The target was the DUF2267 domain-containing protein from Verrucomicrobiota bacterium.

Target sequence: MSMSEQGLETIESTTQKTHEWIARIAEALHMEKRDAWKSLRAVLQTLRERLPLDLAVHLGAQLPMLIRGLYYEGWEPSKVPIKMSREEFLAVVQSRVIANRVIDPEETVQAVLVVIADHIGGGELEKVMHSLPKDMQSLVPATASVP

Starting minibinder sequence: MFSREFKELFKALMHVLKGRSIISKLNGKKNIKLDKEERELFAFFRSFNIEEFYEEFDEFYNR

The predicted pose of the binder on its target:
């Protein structure tokens, strides 16, 4: 397989995966896909700031390429982790979602985390989130037991 | 003519490469490790000899 064919297949695969993520978030939160993209960005970029660096890197490595780029955009890893309570984390997410309507930050975080868990595996997400205080771990979907 | 998805994916790759470079330096590593997908996309964009890619690449690339 030529380099061009491999690159095109990779482009098609990551683009399709990204559309699937966005569609699921948009449906779960009853919002336009553009706002779902902004929600995904807000949650991921806040999470990369809250997690210890090694776990933030581990999470990023499991994301589809377009979403991985969004996750890495503007990242200053020397400043992390930024200590945040559950409420502070949710407030930052809410402030970062620039949408035409008021959002529920807890519902938004949970919807994004459901999609992440389904993609990378619930056990992998729990491993990443285990470093955080228990009240923040409650944002993680209780189980992926309903496939 | 390449689509918006092509440009967005190129930007995504550049964001990832820049971030990995910063993290590698923080960890005292000389080299940046790319996974299979990143290598494939890197090679793909390199194959087009895009002037913009070379400018970003000069800033980033470390042999």
């Amino acid at each position: 397989m030529s380099m061009s064919e491999q690159g095109l297949e990779t482009i098609e695969s990551t683009t399709q995966k990204t559309h699937e993520w966005i569609a699921r978030i948009a449906e779960a939160l009853h919002m336009e896909k553009r706002d779902a993209w902004k929600s995904l960005r807000a949650v991921l970029q806040t999470l990369r700031e809250r997690l210890p660096l090694d776990l933030a890197v581990h999470l990023g490595a499991q994301l589809p390429m377009l979403i991985r780029g969004l996750y890495y955009e503007g990242w200053e890893p020397s400043k992390v982790p930024i200590k945040m309570s559950r409420e502070e984390f949710l407030a930052v997410v809410q402030s970062r979602v620039i949408a035409n309507r008021v959002i529920d930050p807890e519902e938004t975080v949970q919807a994004v985390l459901v999609v992440i868990a389904d993609h990378i595996g619930g056990g992998e997400l729990e491993k990443v989130m285990h470093s955080l205080p228990k009240d923040m771990q409650s944002l993680v979907p209780a189980t992926a037991s309903v496939p | 003519m390449f689509s918006r998805e092509f440009k967005e994916l190129f930007k995504a790759l550049m964001h990832v490469l820049k971030g990995r470079s910063i993290i590698s330096k923080l960890n005292g590593k000389k080299n940046i490790k790319l996974d299979k997908e990143e290598r494939e996309l890197f090679a793909f964009f390199r194959s087009f000899n895009i002037e913009e890619f070379y400018e970003e690449f000069d800033e980033f690339y470390n042999r």

Nothing was measured at the bench: all structures and all effects on binding were computed predictions.

The first step applied Arg20→Phe/Glu38→Gln to the starting binder, the initial reference. Arg20, in helix 1, lay near the like-charged target Arg68, while Glu38, in helix 2, formed a salt bridge with Arg68 and rested on target Met65. The predicted call was greatly weakened binding relative to the reference. The variant could not be placed reliably on the target. Losing the salt bridge may have hurt, but this step could not separate the two substitutions.

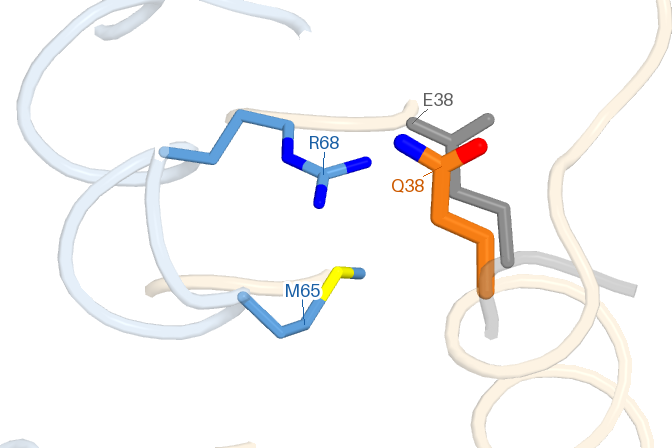
Binder Glu38→Gln beside target Met65 and Arg68, with the old side chain in gray, the new one in orange and the target's residues in blue. Dashes in these pictures mark polar contacts in a single prediction; only those that persist from model to model count as bonds in the text.

Step 2 made His15→Ser/Ile22→Gly in helix 1, where His15 had lain against target Gly69, Tyr72 and Glu73, and Ile22 against target Pro77. The variant was expected to be far less able to bind. No trustworthy complex emerged. Both substitutions removed packing surface, and glycine tends to destabilize helices, so either could have been responsible.

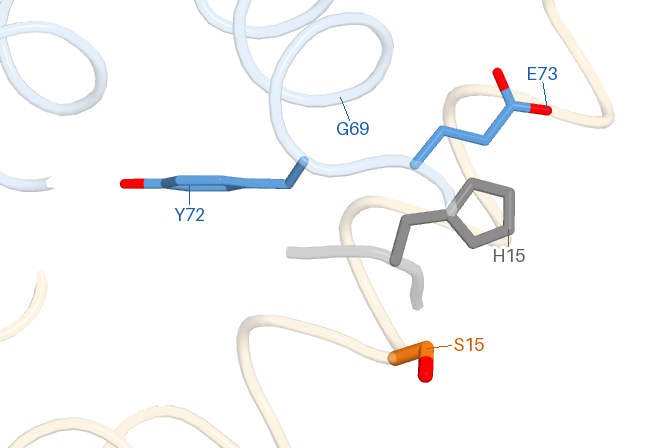
Binder His15→Ser with target Gly69, Tyr72 and Glu73.

Step 3 tried Arg20→Ala alone, removing the positive charge near target Arg68. In the computational screen, it was predicted to weaken binding severely. The binder's placement became uncertain, leaving no contacts to explain the loss. Relieving a repulsion might have seemed helpful, but the arginine apparently contributed something that alanine could not supply.

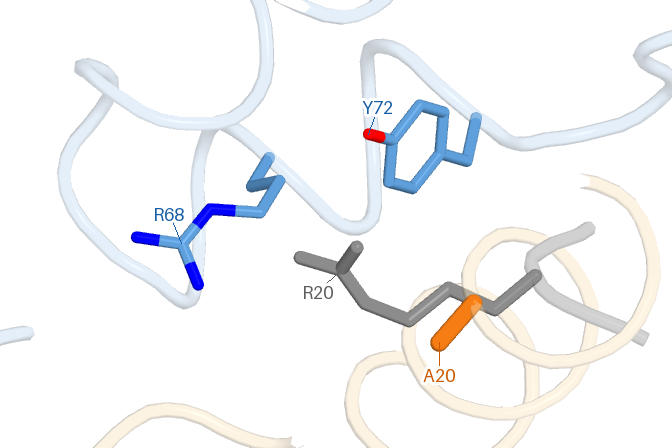
Binder Arg20→Ala with target Arg68 and Tyr72.

Step 4, Glu38→Asp, shortened the helix 2 acid that met target Met65 and Arg68. Introducing it was predicted to lower binding sharply. There was no dependable structure to inspect. Because aspartate kept the charge, the likely problem was its shorter reach or its poorer fit in a helix.

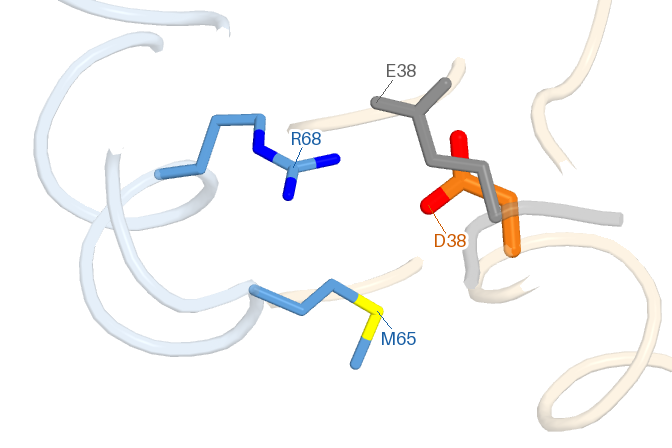
Binder Glu38→Asp next to target Met65 and Arg68.

Step 5 made Leu41→Phe in helix 2, where the leucine had nestled against target Thr10, Ile11 and Met65. When it was introduced, what the model showed was looser binding. The variant's position on the target was unresolved. Both side chains are hydrophobic, so the rigid, bulkier ring may simply have fitted the space less well.

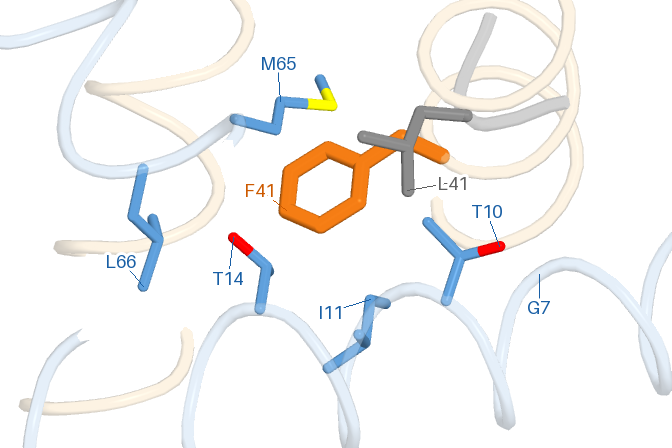
Binder Leu41→Phe amid target residues including Thr10, Ile11 and Met65.

Step 6, Leu26→Asn, changed a helix 1 residue that covered target Pro77 and Ser78. Carrying it, the binder was predicted to bind far worse than the reference. No convincing arrangement of the two chains was found. A short polar amide was probably a poor replacement for leucine against the nonpolar proline ring.

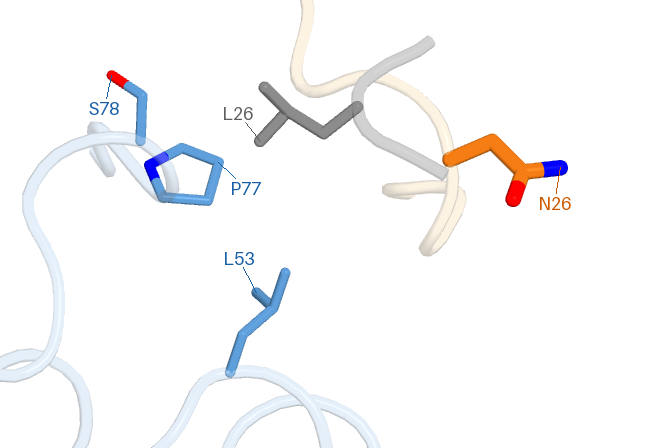
Binder Leu26→Asn with target Leu53, Pro77 and Ser78.

Step 7 combined Gly19→Asp/Asp35→Leu. Gly19, in helix 1, had only grazed target Tyr72, and Asp35, in the loop, had made a salt bridge with target Arg68. The computed verdict was much weaker binding, so the starting design remained the reference. The modelled complex was unreliable. A lost salt bridge and a charge crowded against an aromatic ring were both plausible causes.

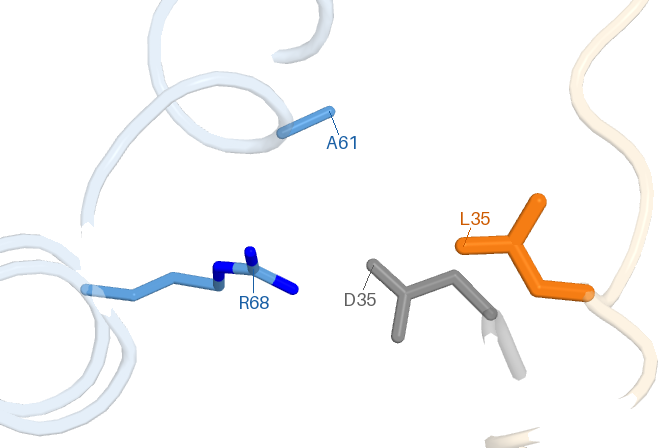
Binder Asp35→Leu, overlaid on the reference's pose, with target Ala61 and Arg68.

Step 8 made Leu9→Val in helix 1, where the leucine had touched target Ile11, Thr14, Met65 and Leu66. This variant was predicted to be better able to bind, and it became the reference. Val9 kept only Ile11 and Leu66 as partners, while binder Glu5 gained a contact with target Thr15. The smaller hydrophobic side chain may have let this end of the helix settle more comfortably, even though it touched less of the target itself.

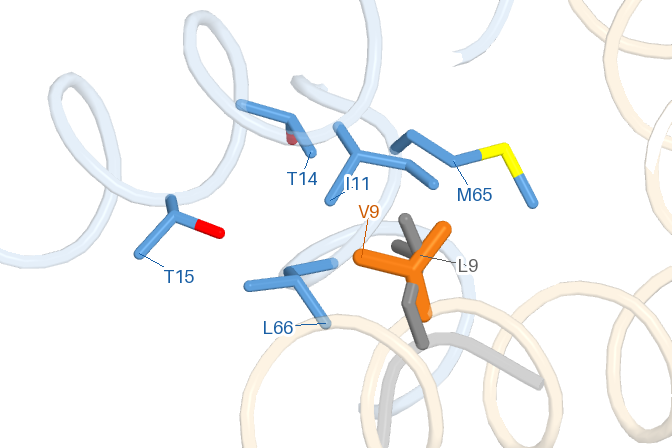
Binder Leu9→Val with target Ile11, Thr14, Thr15, Met65 and Leu66.

Step 9, Phe44→Glu, replaced a helix 2 ring that spread across target Ser4, Gly7, Leu8 and Ile11. The screen predicted a large loss of binding. Glu44 retained only the Gly7 contact and the binder shifted, parting its Leu26 from target Ser78 and its Ala43 from target Met3. Glycine leaves a shallow hollow on a helix, and the ring probably filled this largely nonpolar spot as a carboxylate could not.

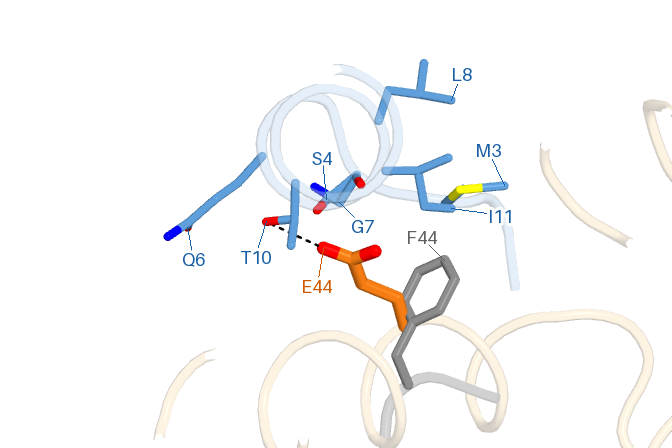
Binder Phe44→Glu with target residues including Ser4, Gly7, Leu8 and Ile11.

Step 10 tried Val16→Trp in helix 1, where the valine sat against target Met65, Arg68 and Tyr72. Introducing tryptophan was expected to lower binding substantially. The model could no longer seat the binder with any certainty. This central position most likely lacked room for an indole ring.

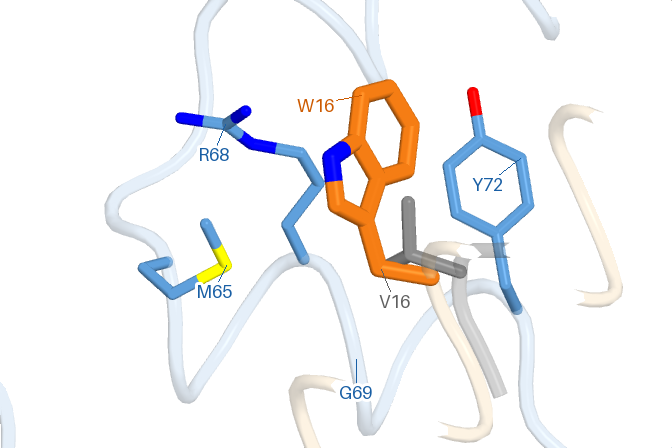
Binder Val16→Trp with target Met65, Arg68, Gly69 and Tyr72.

Step 11, Gly19→Ala, returned to the helix 1 glycine that brushed target Tyr72. With alanine introduced, the prediction was tighter binding, and the design bearing Val9 and Ala19 became the reference. Ala19 now rested firmly against Tyr72. Its methyl group probably filled a small gap, and alanine also favors a helix more than glycine does. The aspartate tried here earlier was larger and charged, and had come with a second substitution.

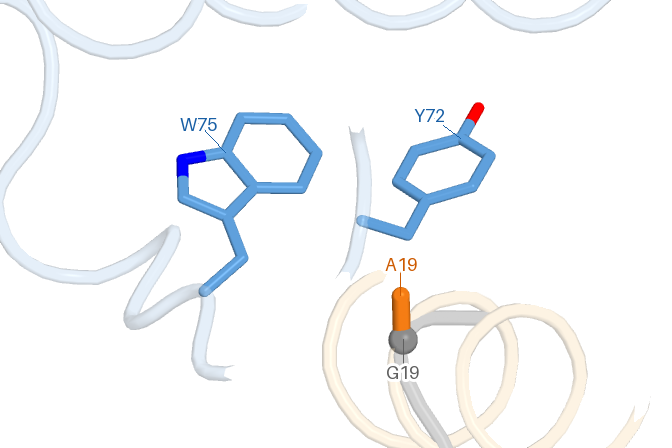
Binder Gly19→Ala beside target Tyr72 and Trp75.

Step 12 made Ala43→Asn in helix 2, at a contact with target Met3. Carrying asparagine, the binder was modelled as binding much like the reference, which was retained. Asn43 still leaned on Met3, suggesting that this edge of the interface had room for a somewhat larger, polar group.

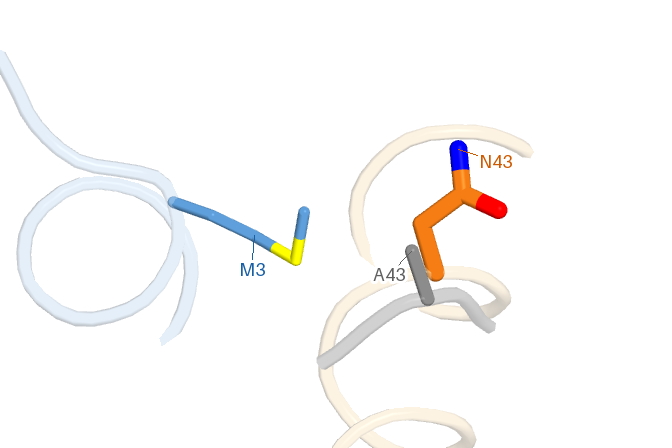
Binder Ala43→Asn beside target Met3.

Step 13 paired Leu13→Phe/Ile23→Val in helix 1. In the reference, Leu13 had no consistent partner, while Ile23 lay against target Val57, Trp75 and Pro77. The predicted call was improved binding, and both substitutions joined the reference. Phe13 lightly touched target Met65, and Val23 kept the isoleucine's partners. Elsewhere, binder Val9 gained target Thr14, and binder Phe45 lost target Ile11. The helices may have seated a little differently, but neither substitution could be credited alone.

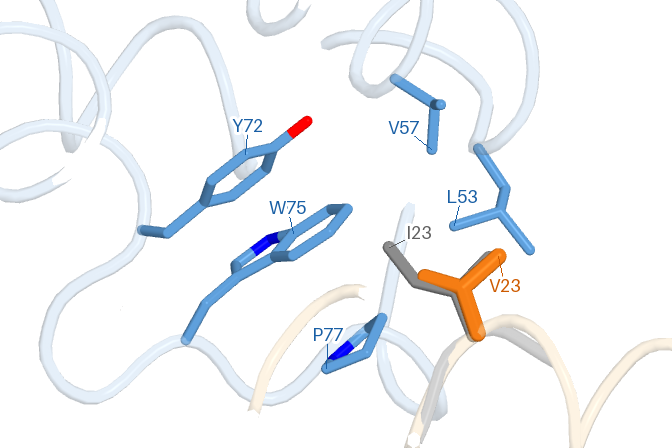
Binder Ile23→Val with target residues including Val57, Trp75 and Pro77.

Step 14, Glu40→Asp, shortened a helix 2 acid that just reached target Gln6. The variant was expected to be about as able to bind as the reference, and it was not kept. Asp40 skimmed Gln6 in the same way, while binder Ala43 lost touch with target Met3. Unlike Glu38, this glutamate had no salt bridge to the target, which may explain why the same shortening was tolerated.

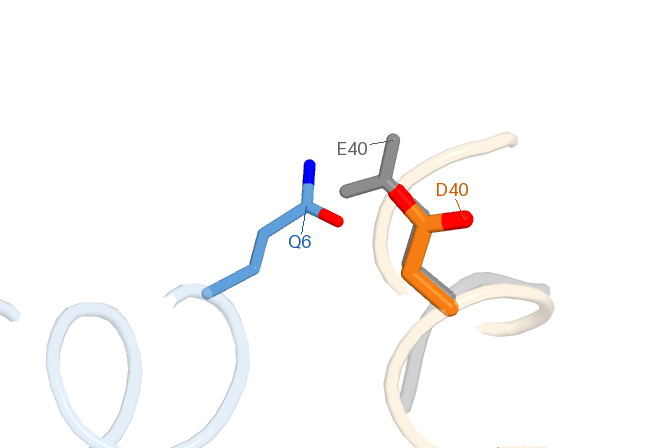
Binder Glu40→Asp beside target Gln6.

Step 15 made Glu8→Thr in helix 1, where the glutamate had a glancing contact with target Leu66. In the screen, it was predicted to leave binding essentially unchanged, and the reference stood. Thr8 made fuller contact with Leu66, and binder Phe45 regained target Ile11. The added contacts evidently brought no net benefit, for reasons the structure did not reveal.

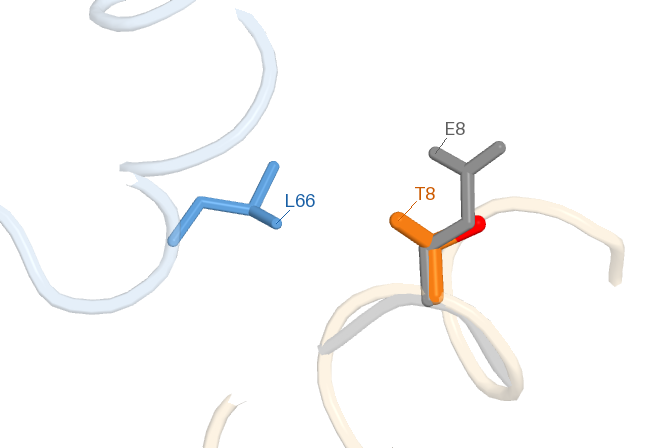
Binder Glu8→Thr beside target Leu66.

Step 16, Ile22→Glu, put a charge on the helix 1 position adjoining target Pro77. Introducing it was predicted to leave binding roughly intact, and it was not carried forward. Glu22 still lay on Pro77, and binder Ala19 picked up target Trp75. Glutamate's methylene groups could plausibly cover the proline while its charge faced solvent, an option that the glycine of step 2 lacked.

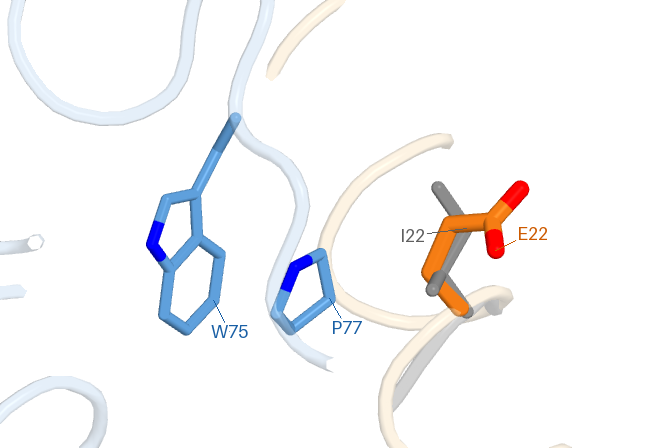
Binder Ile22→Glu with target Trp75 and Pro77.

Step 17 combined Phe6→Trp/Phe13→Val in helix 1. Phe6 had pressed against target Ile11, and Phe13 had grazed target Met65. When both were introduced, the model showed looser binding. Trp6 hardly reached Ile11, Val13 settled against Met65, and binder Val9 lost target Thr14. Poorer packing around Ile11 and Thr14 may have outweighed the closer approach to Met65, although the two substitutions were not tested separately.

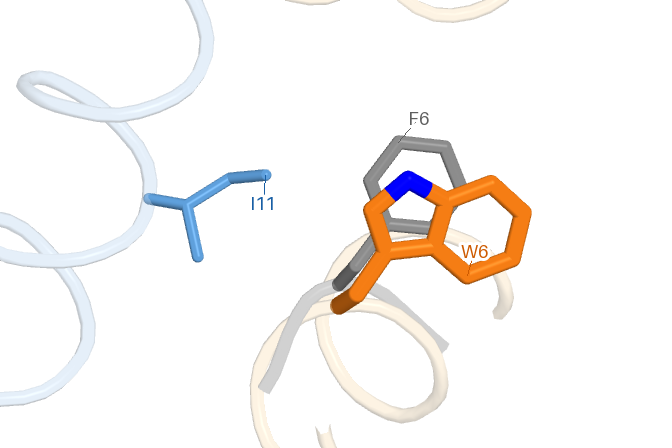
Binder Phe6→Trp beside target Ile11.

Step 18, Glu37→Thr, removed a helix 2 acid that touched target Met65 and formed a salt bridge with target Arg68. Carrying threonine, the binder was predicted to bind about as well as the reference, which stayed in place. Thr37 made only faint contact with target Thr10 and Met65, and the salt bridge was gone. Binder Asp35 and Glu38 probably sufficed to pair with Arg68.

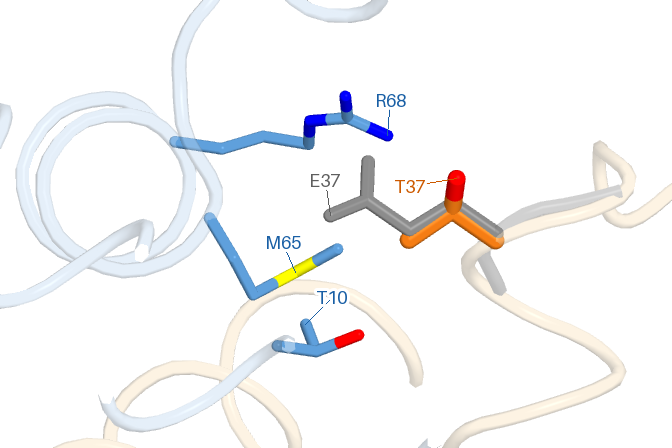
Binder Glu37→Thr with target Thr10, Met65 and Arg68.

Step 19 made Val16→Thr/Glu40→Asp. Val16, in helix 1, had lain against target Arg68 and Tyr72, and Glu40, in helix 2, had brushed target Gln6. The computed call was binding about unchanged relative to the reference, and neither substitution was adopted. Thr16 kept the valine's partners, while Asp40 had no lasting contact. Threonine closely resembles valine in shape, so, taken with the tryptophan result, size seemed to matter more at position 16 than strict hydrophobicity.

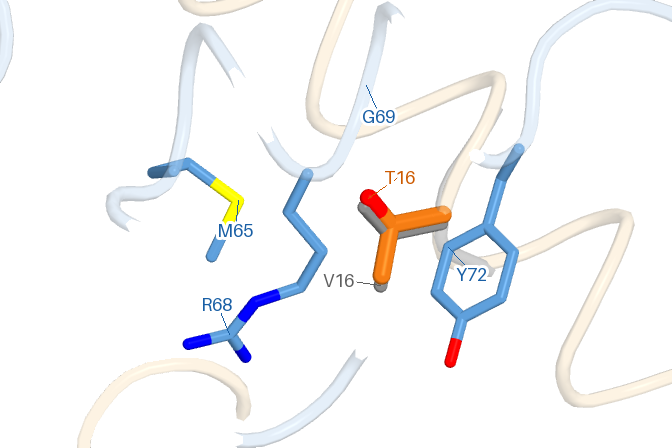
Binder Val16→Thr with target Met65, Arg68, Gly69 and Tyr72.

The best design overall was the reference established in step 13, carrying Leu9→Val/Leu13→Phe/Gly19→Ala/Ile23→Val. It was predicted to bind far better than the starting design, and its interface was modelled with confidence.

Final sequence: MFSREFKEVFKAFMHVLKARSIVSKLNGKKNIKLDKEERELFAFFRSFNIEEFYEEFDEFYNR

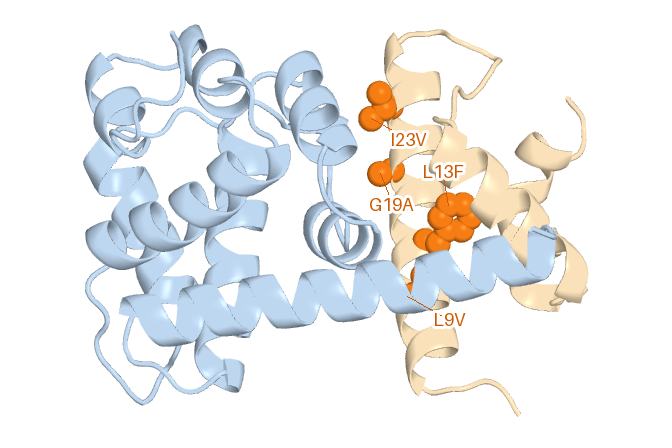
The whole final complex, with the target in pale blue, the binder in pale orange and the side chains that differ from the start as orange spheres.

Taken together, the predictions favored compact, mostly nonpolar side chains along the binder's helix 1: valine at position 9 against target Ile11, Thr14 and Leu66, valine or the similarly shaped threonine at 16 against target Arg68 and Tyr72, and alanine at 19 against Tyr72. Valine at 23, facing target Val57, Trp75 and Pro77, was favored together with phenylalanine at 13. Around these, the predictions preferred to keep the binder's larger hydrophobic residues: Leu26 over target Pro77 and Ser78, Leu41 against target Thr10 and Met65, and Phe44 across the patch around target Gly7. Binder Phe6 and His15 also seemed worth keeping, though each was changed only as part of a pair.

Near target Arg68, the predictions favored a full-length glutamate at binder position 38, retention of Arg20 despite its like charge and, less certainly, Asp35 in the loop. Binder positions 8, 22, 37, 40 and 43 tolerated the substitutions that were tried there singly, without clear gain. The changes to avoid, by these predictions, were extra bulk at 16 or 41, a shorter acid at 38, removal of the arginine at 20, and polar or charged replacements for Leu26 and Phe44.